# Fitting a helical minibinder to an EF-hand protein

A binder at this site had to cover a broad nonpolar surface while living with the charges around it. The target, an EF-hand domain-containing protein from Schizophora, presented aromatic and aliphatic side chains on its helices, alongside a glutamate-rich loop. All structures and binding effects described here were predicted by computation, and none was measured in the laboratory.

Target sequence: MDMDLNNDLEKRISDAFCVFDHHGDKFIDVREVGTVLRLLGCVPTEQEVNEVISATESEETSGEVHLTKFLPHVSQLLMERKMEPAPPEKILQAFKILDPENKGYLTKESFGKLMMEEGEPFTQEEMDEMWPVAIDPISGHIPYEFYLNQLMVYL

Starting binder, 69 residues: SEEEEAIEIGLKASYSSYRDASRYLKAAEASDEDNGDLIRAFGIIMFLTFLNIVYLLAALEQVKAEREQ

The predicted pose of the binder on its target:
Amino acid sequence: MDMDLNNDLEKRISDAFCVFDHHGDKFIDVREVGTVLRLLGCVPTEQEVNEVISATESEETSGEVHLTKFLPHVSQLLMERKMEPAPPEKILQAFKILDPENKGYLTKESFGKLMMEEGEPFTQEEMDEMWPVAIDPISGHIPYEFYLNQLMVYL
Amino acid sequence: SEEEEAIEIGLKASYSSYRDASRYLKAAEASDEDNGDLIRAFGIIMFLTFLNIVYLLAALEQVKAEREQ
Repeated sequence: MDMDLNNDLEKRISDAFCVFDHHGDKFIDVREVGTVLRLLGCVPTEQEVNEVISATESEETSGEVHLTKFLPHVSQLLMERKMEPAPPEKILQAFKILDPENKGYLTKESFGKLMMEEGEPFTQEEMDEMWPVAIDPISGHIPYEFYLNQLMVYL
Repeated sequence: SEEEEAIEIGLKASYSSYRDASRYLKAAEASDEDNGDLIRAFGIIMFLTFLNIVYLLAALEQVKAEREQ
């Protein structure tokens, strides 16, 4: 039972890795490591991506990672539950902080202002690329209570 | 502050990850190969990255509110 789950995990890792193995030699560019981890459902920090690169980069071929080092290292990290996304409960609490009236949704206008006015503001082009993912097209809002209730069932 | 700067760095990194996933998704859609599973995976990445951005924005708002008191 547990061996079957571990084999499935190793297959997932290998399949995700090989998306970027363009030459068929089981090497990928270090710049793809973060994307491979995200394909596996991880939310790594940039430091965590750099640590994986440092642990798995080929000694013979700088700038590349071979599957034989990548697979066992990442398997161990995933078994230890590293690089997991924030729990849905914490994401819901974050939305409620941004929605002090507790409406259960954010408007495009209010969320856009936060994104474009805080710190290093995102550009309008960057925001326009995000709206199709974030906005329910029927309501025109970010209905976060609905989204997170669905995620709590399936994640 | 140092906390604010770290959160802002994370926000920009998260947007960069979103754009990368969007680019890979568009490339997979344009390919002649059967990429249905990969297209779904990159779509999920884009949504999870959006949620992480929300998490970081809320953290930033809390740090700023505490500093202004």

The binder's first helix met many of the charged residues, while its second lay mostly against nonpolar ones. Each trial applied one or more swaps to the best design so far, initially this starting binder.

## Trial 1: L51W/I53L

L51W/I53L yielded a far looser predicted binder. On the second helix, L51 had rested against target I91 and F95, and I53 against target M115. The variant could not be placed reliably, so its contacts were unknown. Tryptophan may have been too bulky, or leucine the wrong shape, but the two swaps could not be judged separately. Neither was kept.

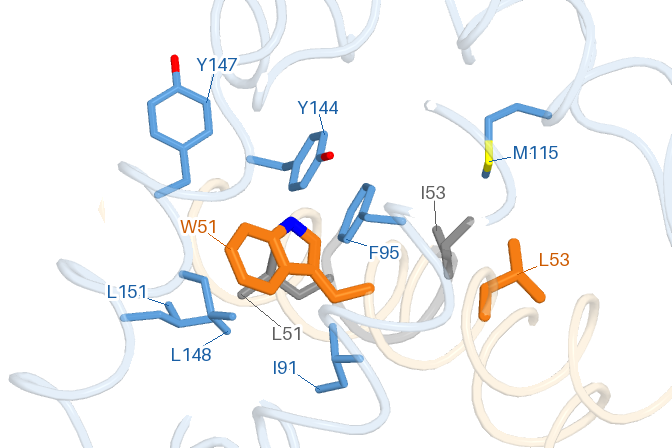
L51W/I53L near target I91, F95 and M115, with old side chains in gray, new ones in orange and target residues in blue. Only one of the repeated predictions is pictured each time, with dashes for its possible hydrogen bonds; some don't hold up in repeat predictions, and the text doesn't count them.

## Trial 2: M46F

M46F was a large loss for predicted binding and was dropped. Both side chains touched target V133 from the second helix, but neighboring binder residues lost partners: F42 left target L39, F47 left V133, and F50 left M130. Although binder Y18 gained backbone hydrogen bonds, the rigid ring apparently disturbed packing that the flexible methionine had allowed.

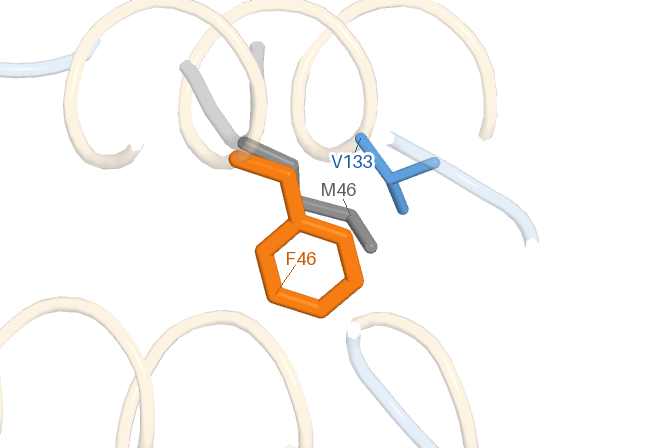
M46F beside target V133.

## Trial 3: L57I

From what the model said, L57I likely diminished binding severely. Binder L57 had lain against target F111 and M115, whereas the isoleucine variant had no dependable bound arrangement. Because these residues are isomers, shape was the probable cause: isoleucine branches closer to the backbone and fills space differently. Leucine stayed.

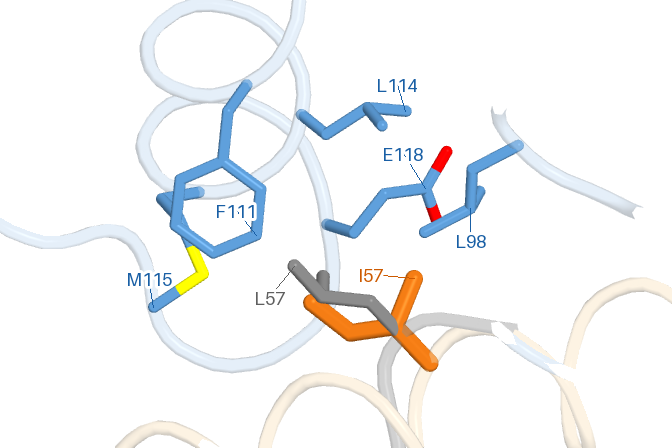
L57I among target L98, F111, L114, M115 and E118.

## Trial 4: K12S/I53L

According to the structural model, K12S/I53L greatly decreased binding. On the first helix, K12 had touched target E120 and F122 and formed a salt bridge with E126; serine offered only a hydrogen bond to E120. Binder L53 retained target M115 and added F122, while its neighbor N52 lost target V43. The missing charge pair was a plausible cost, although I53L, shared with trial 1, could also have been responsible. Both swaps were discarded.

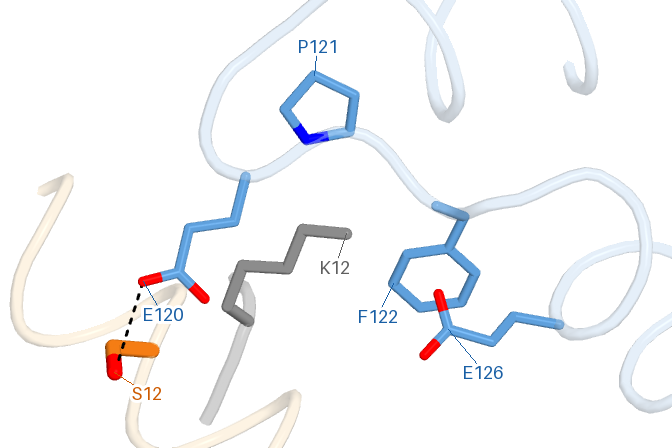
K12S beside target E120, P121, F122 and E126.

## Trial 5: V54W/L57V

The V54W/L57V variant was predicted to bind far worse and was set aside. Binder V54 had nestled among target A94, F95 and F111, with L57 nearby on F111 and M115. No trustworthy complex emerged after the swaps. Crowding by tryptophan was one possible explanation; another was that valine, like isoleucine, branched too early for position 57.

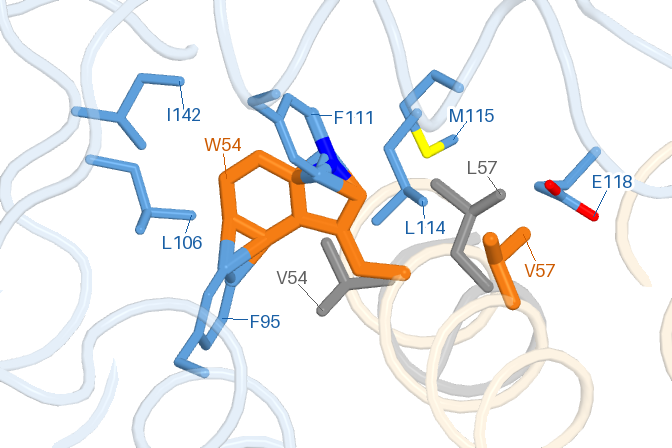
V54W/L57V near target F95, F111, L114 and M115.

## Trial 6: Y15A

Y15A yielded a looser binder in the prediction and was not kept. On the first helix, Y15 had leaned on target F122 and E126, hydrogen-bonding to E129 and the E126 backbone. Alanine touched target E120 and F122 but made neither bond. The loss of a polar side chain probably outweighed gains elsewhere, including a salt bridge from binder R19 to target E120.

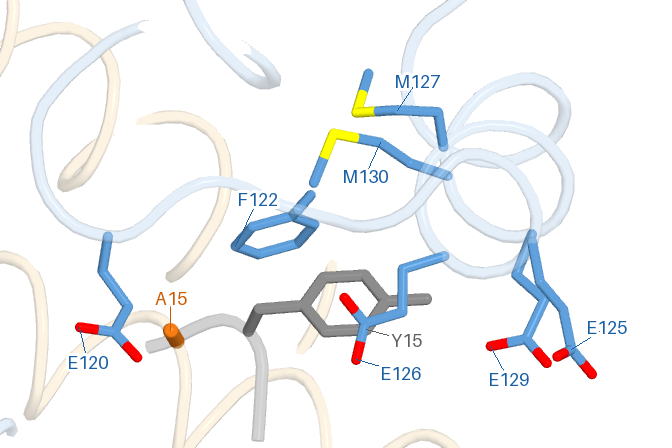
Y15A near target E120, F122, E126 and E129.

## Trial 7: L11N

L11N was a loss for computed binding, so leucine remained. Binder L11, on the first helix, had only grazed target F122, and asparagine found no lasting partner. Binder L57 also slipped from target M115. These small changes did not clearly explain the result, though asparagine's low helix propensity may have contributed.

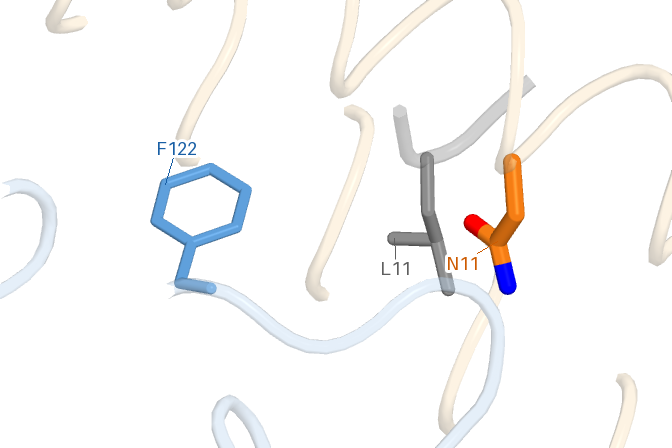
L11N beside target F122.

## Trial 8: A58W

The model indicated that A58W likely diminished binding sharply. On the second helix, A58 had fitted against target A94, I97 and L98. Tryptophan reached A94 and I97 but not L98, and the binder shifted, separating its K12 from target E120 and its A13 from target E46. A space suited to a methyl group seemingly could not take an indole. Alanine was retained.

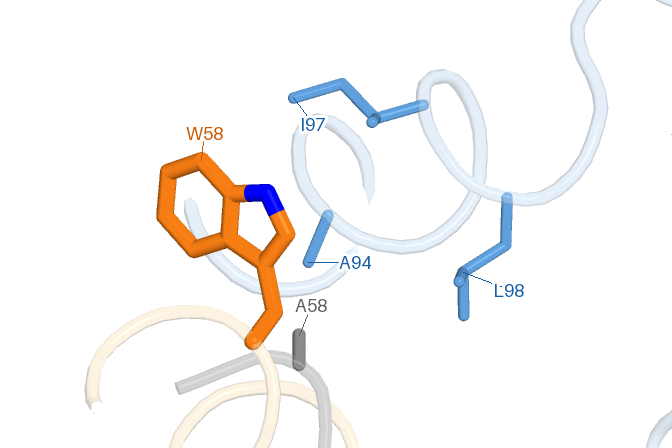
A58W against target A94, I97 and L98.

## Trial 9: F47V/E61K

F47V/E61K strongly decreased modelled binding, and neither second-helix swap was kept. Binder F47 had spanned target V133 and Y147, whereas valine scarcely reached V133. Binder E61 had sat near the like charge of target E118, but lysine formed no salt bridge there and merely brushed target L98. Lost nonpolar packing may have exceeded any electrostatic relief, though neither swap was tested alone.

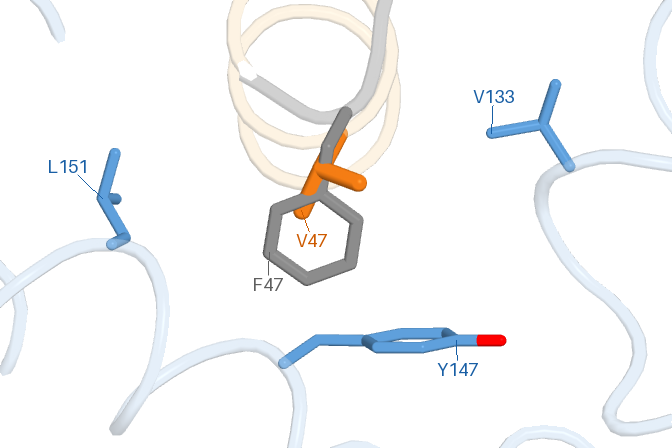
F47V near target V133, Y147 and L151.

## Trial 10: F47L/L51A

The F47L/L51A variant was predicted to bind about as well as the best design so far, which stayed unchanged. Binder L47 kept target Y147 and exchanged V133 for Y154, while A51 kept target I91 but lost F95. The backbone at both positions hydrogen-bonded to target Y147, and binder I44 and L48 picked up target Y154 and L151, respectively. This repacking appeared to compensate for the smaller side chains.

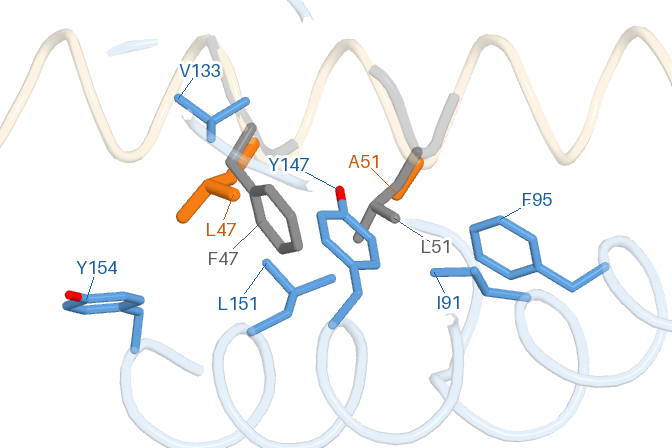
F47L/L51A among target I91, F95, V133, Y147 and Y154.

## Trial 11: L11A/L51N

L11A/L51N yielded a much looser computed binder and was dropped. Binder L11 had made only glancing contact with target F122, while L51 had covered target I91 and F95. The variant's placement was too uncertain to read. Burying an amide against nonpolar residues is generally costly, which could explain the contrast with alanine at position 51, but the accompanying swaps differed too.

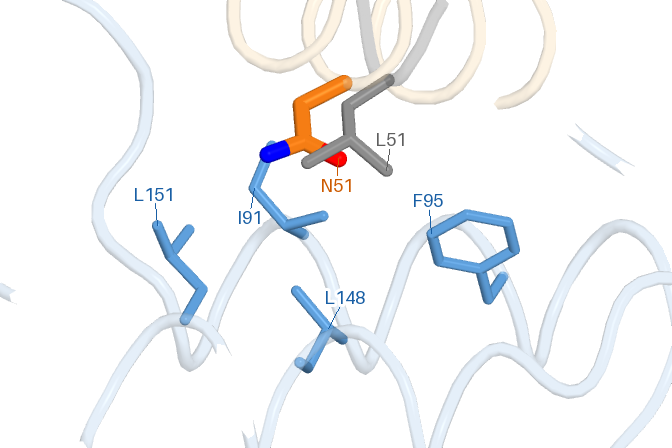
L51N near target I91, F95, L148 and L151.

## Trial 12: Y15K

Y15K was a gain for predicted binding and became the best design so far. Tyrosine had hydrogen-bonded to target E129 and the E126 backbone. Lysine instead bonded to the backbone of target M115 and E118 while lying along M115 and F122. Its flexible chain and positive tip probably suited the carbonyls at this acidic loop. Binder R19 also gained a bond to the backbone of target P121. Binder L57 lost target M115, as in trials 6 and 7, so that contact alone did not decide the outcome.

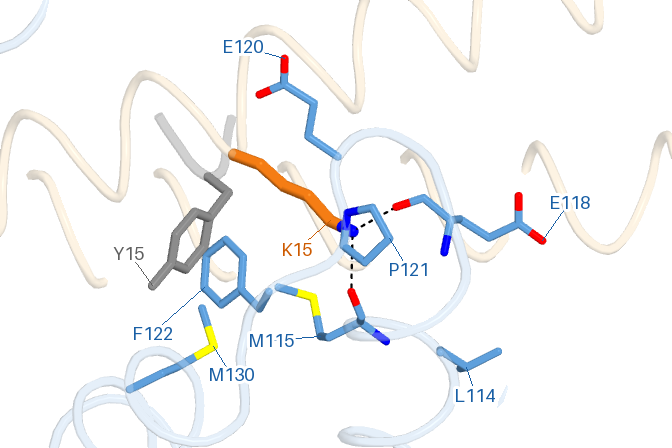
Y15K near target M115, E118, E120 and F122.

## Trial 13: K15Q/S17W

According to the structural model, K15Q/S17W increased binding over the K15 design, and both swaps were carried forward. Glutamine kept the hydrogen bond to the target's E118 backbone, traded the M115 bond for one to the E120 backbone, and lay against G119, E120 and F122. Also on the first helix, W17 rested on target R38 without the hydrogen bond that serine had made. Binder L38 gained target F20 and H22, while binder Y24 lost target F20 and E32.

An amide can pair with an exposed loop backbone, and an indole gives arginine a broad face to lie on. Either could have supplied the benefit.

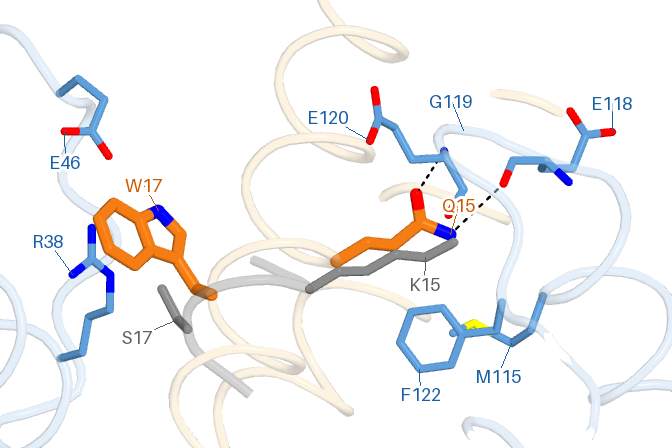
K15Q/S17W near target R38, E118, G119, E120 and F122.

## Trial 14: A41R/L57W

The A41R/L57W variant was predicted to bind far worse than the Q15/W17 design, which was retained. On the second helix, R41 touched target L39 as alanine had. W57 kept target L114 and E118 but left F111 for I97 and L98. Binder L38 lost target F20 and H22, and binder I44 lost target L39. Extra bulk at either position may have unsettled the helix, and arginine also brought charge to a nonpolar patch.

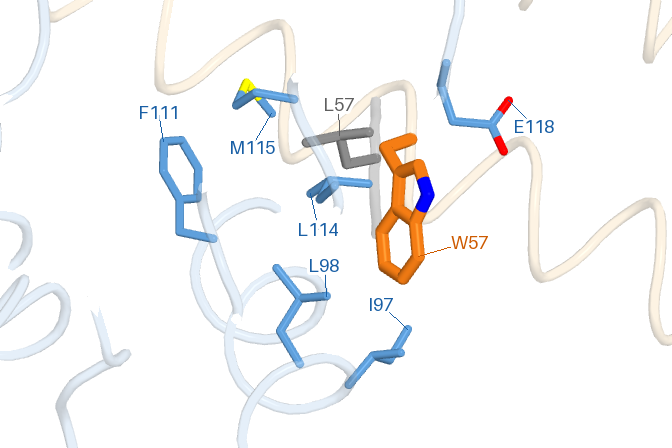
L57W among target I97, L98, F111, L114 and E118.

## Trial 15: R19K

R19K yielded a binder predicted to be roughly equivalent to the best design so far, so arginine stayed. At this first-helix position, lysine reproduced the salt bridge to target E126, the packing against F122 and E126, and the hydrogen bonds to the E120 and P121 backbone. Either long, positive side chain seemed adequate.

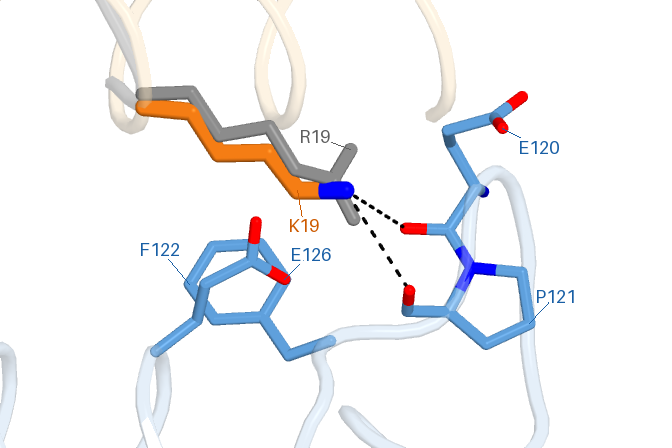
R19K beside target E120, P121, F122 and E126.

## Trial 16: S22R/L48D

S22R/L48D was a loss for modelled binding and was not adopted. On the first helix, S22 had hardly reached target E129, whereas arginine formed a salt bridge with it. On the second, L48 had rested on target Y154, whereas aspartate held no stable contact. Binder L38 also lost target F20 and H22. The new charge pair apparently failed to repay the lost packing, although the swaps were not separated.

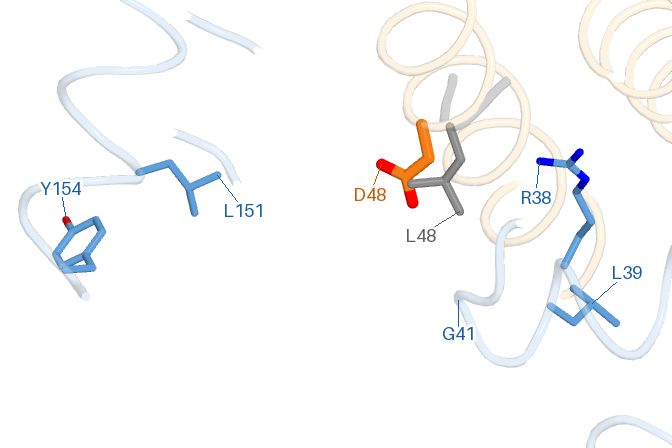
L48D near target R38, L39, L151 and Y154.

## The best design

The best design overall came from trial 13. It differed from the start by Y15Q/S17W and was predicted to bind far better, with a confidently modelled interface.

Final sequence: SEEEEAIEIGLKASQSWYRDASRYLKAAEASDEDNGDLIRAFGIIMFLTFLNIVYLLAALEQVKAEREQ

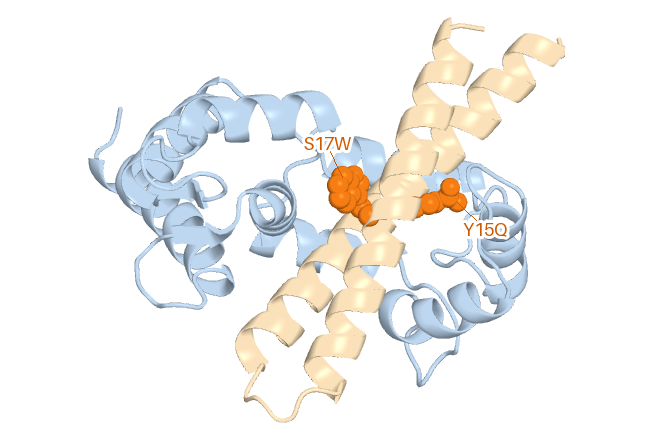
The whole final complex, with the target in pale blue, the binder in pale orange and the Y15Q/S17W side chains as orange spheres.

## What this target wanted from a binder

The predictions favored a closely fitted nonpolar face on the second helix. Binder F50, L51, V54, L57 and A58 covered the surface around target A94, F95 and F111, with M46, F47, L48 and I53 extending it. Single swaps supported methionine over phenylalanine at 46, leucine over isoleucine at 57, and alanine over tryptophan at 58. Positions 47 and 51 had some latitude, accepting leucine and alanine together.

On the first helix, the predictions favored long, flexible hydrogen-bond donors facing the backbone of the target's E118–F122 loop. Lysine served at binder position 15, and glutamine did better when accompanied by W17 against target R38. Position 19 took arginine or lysine opposite target E126, and leucine was preferred to asparagine at 11.

The main things to avoid were added bulk and altered branching on the second helix's contact face. Paired swaps also cautioned, less conclusively, against polar residues at 48 and 51 and against removing K12. A new salt bridge did not ensure better predicted binding when existing packing or hydrogen bonds were lost with it.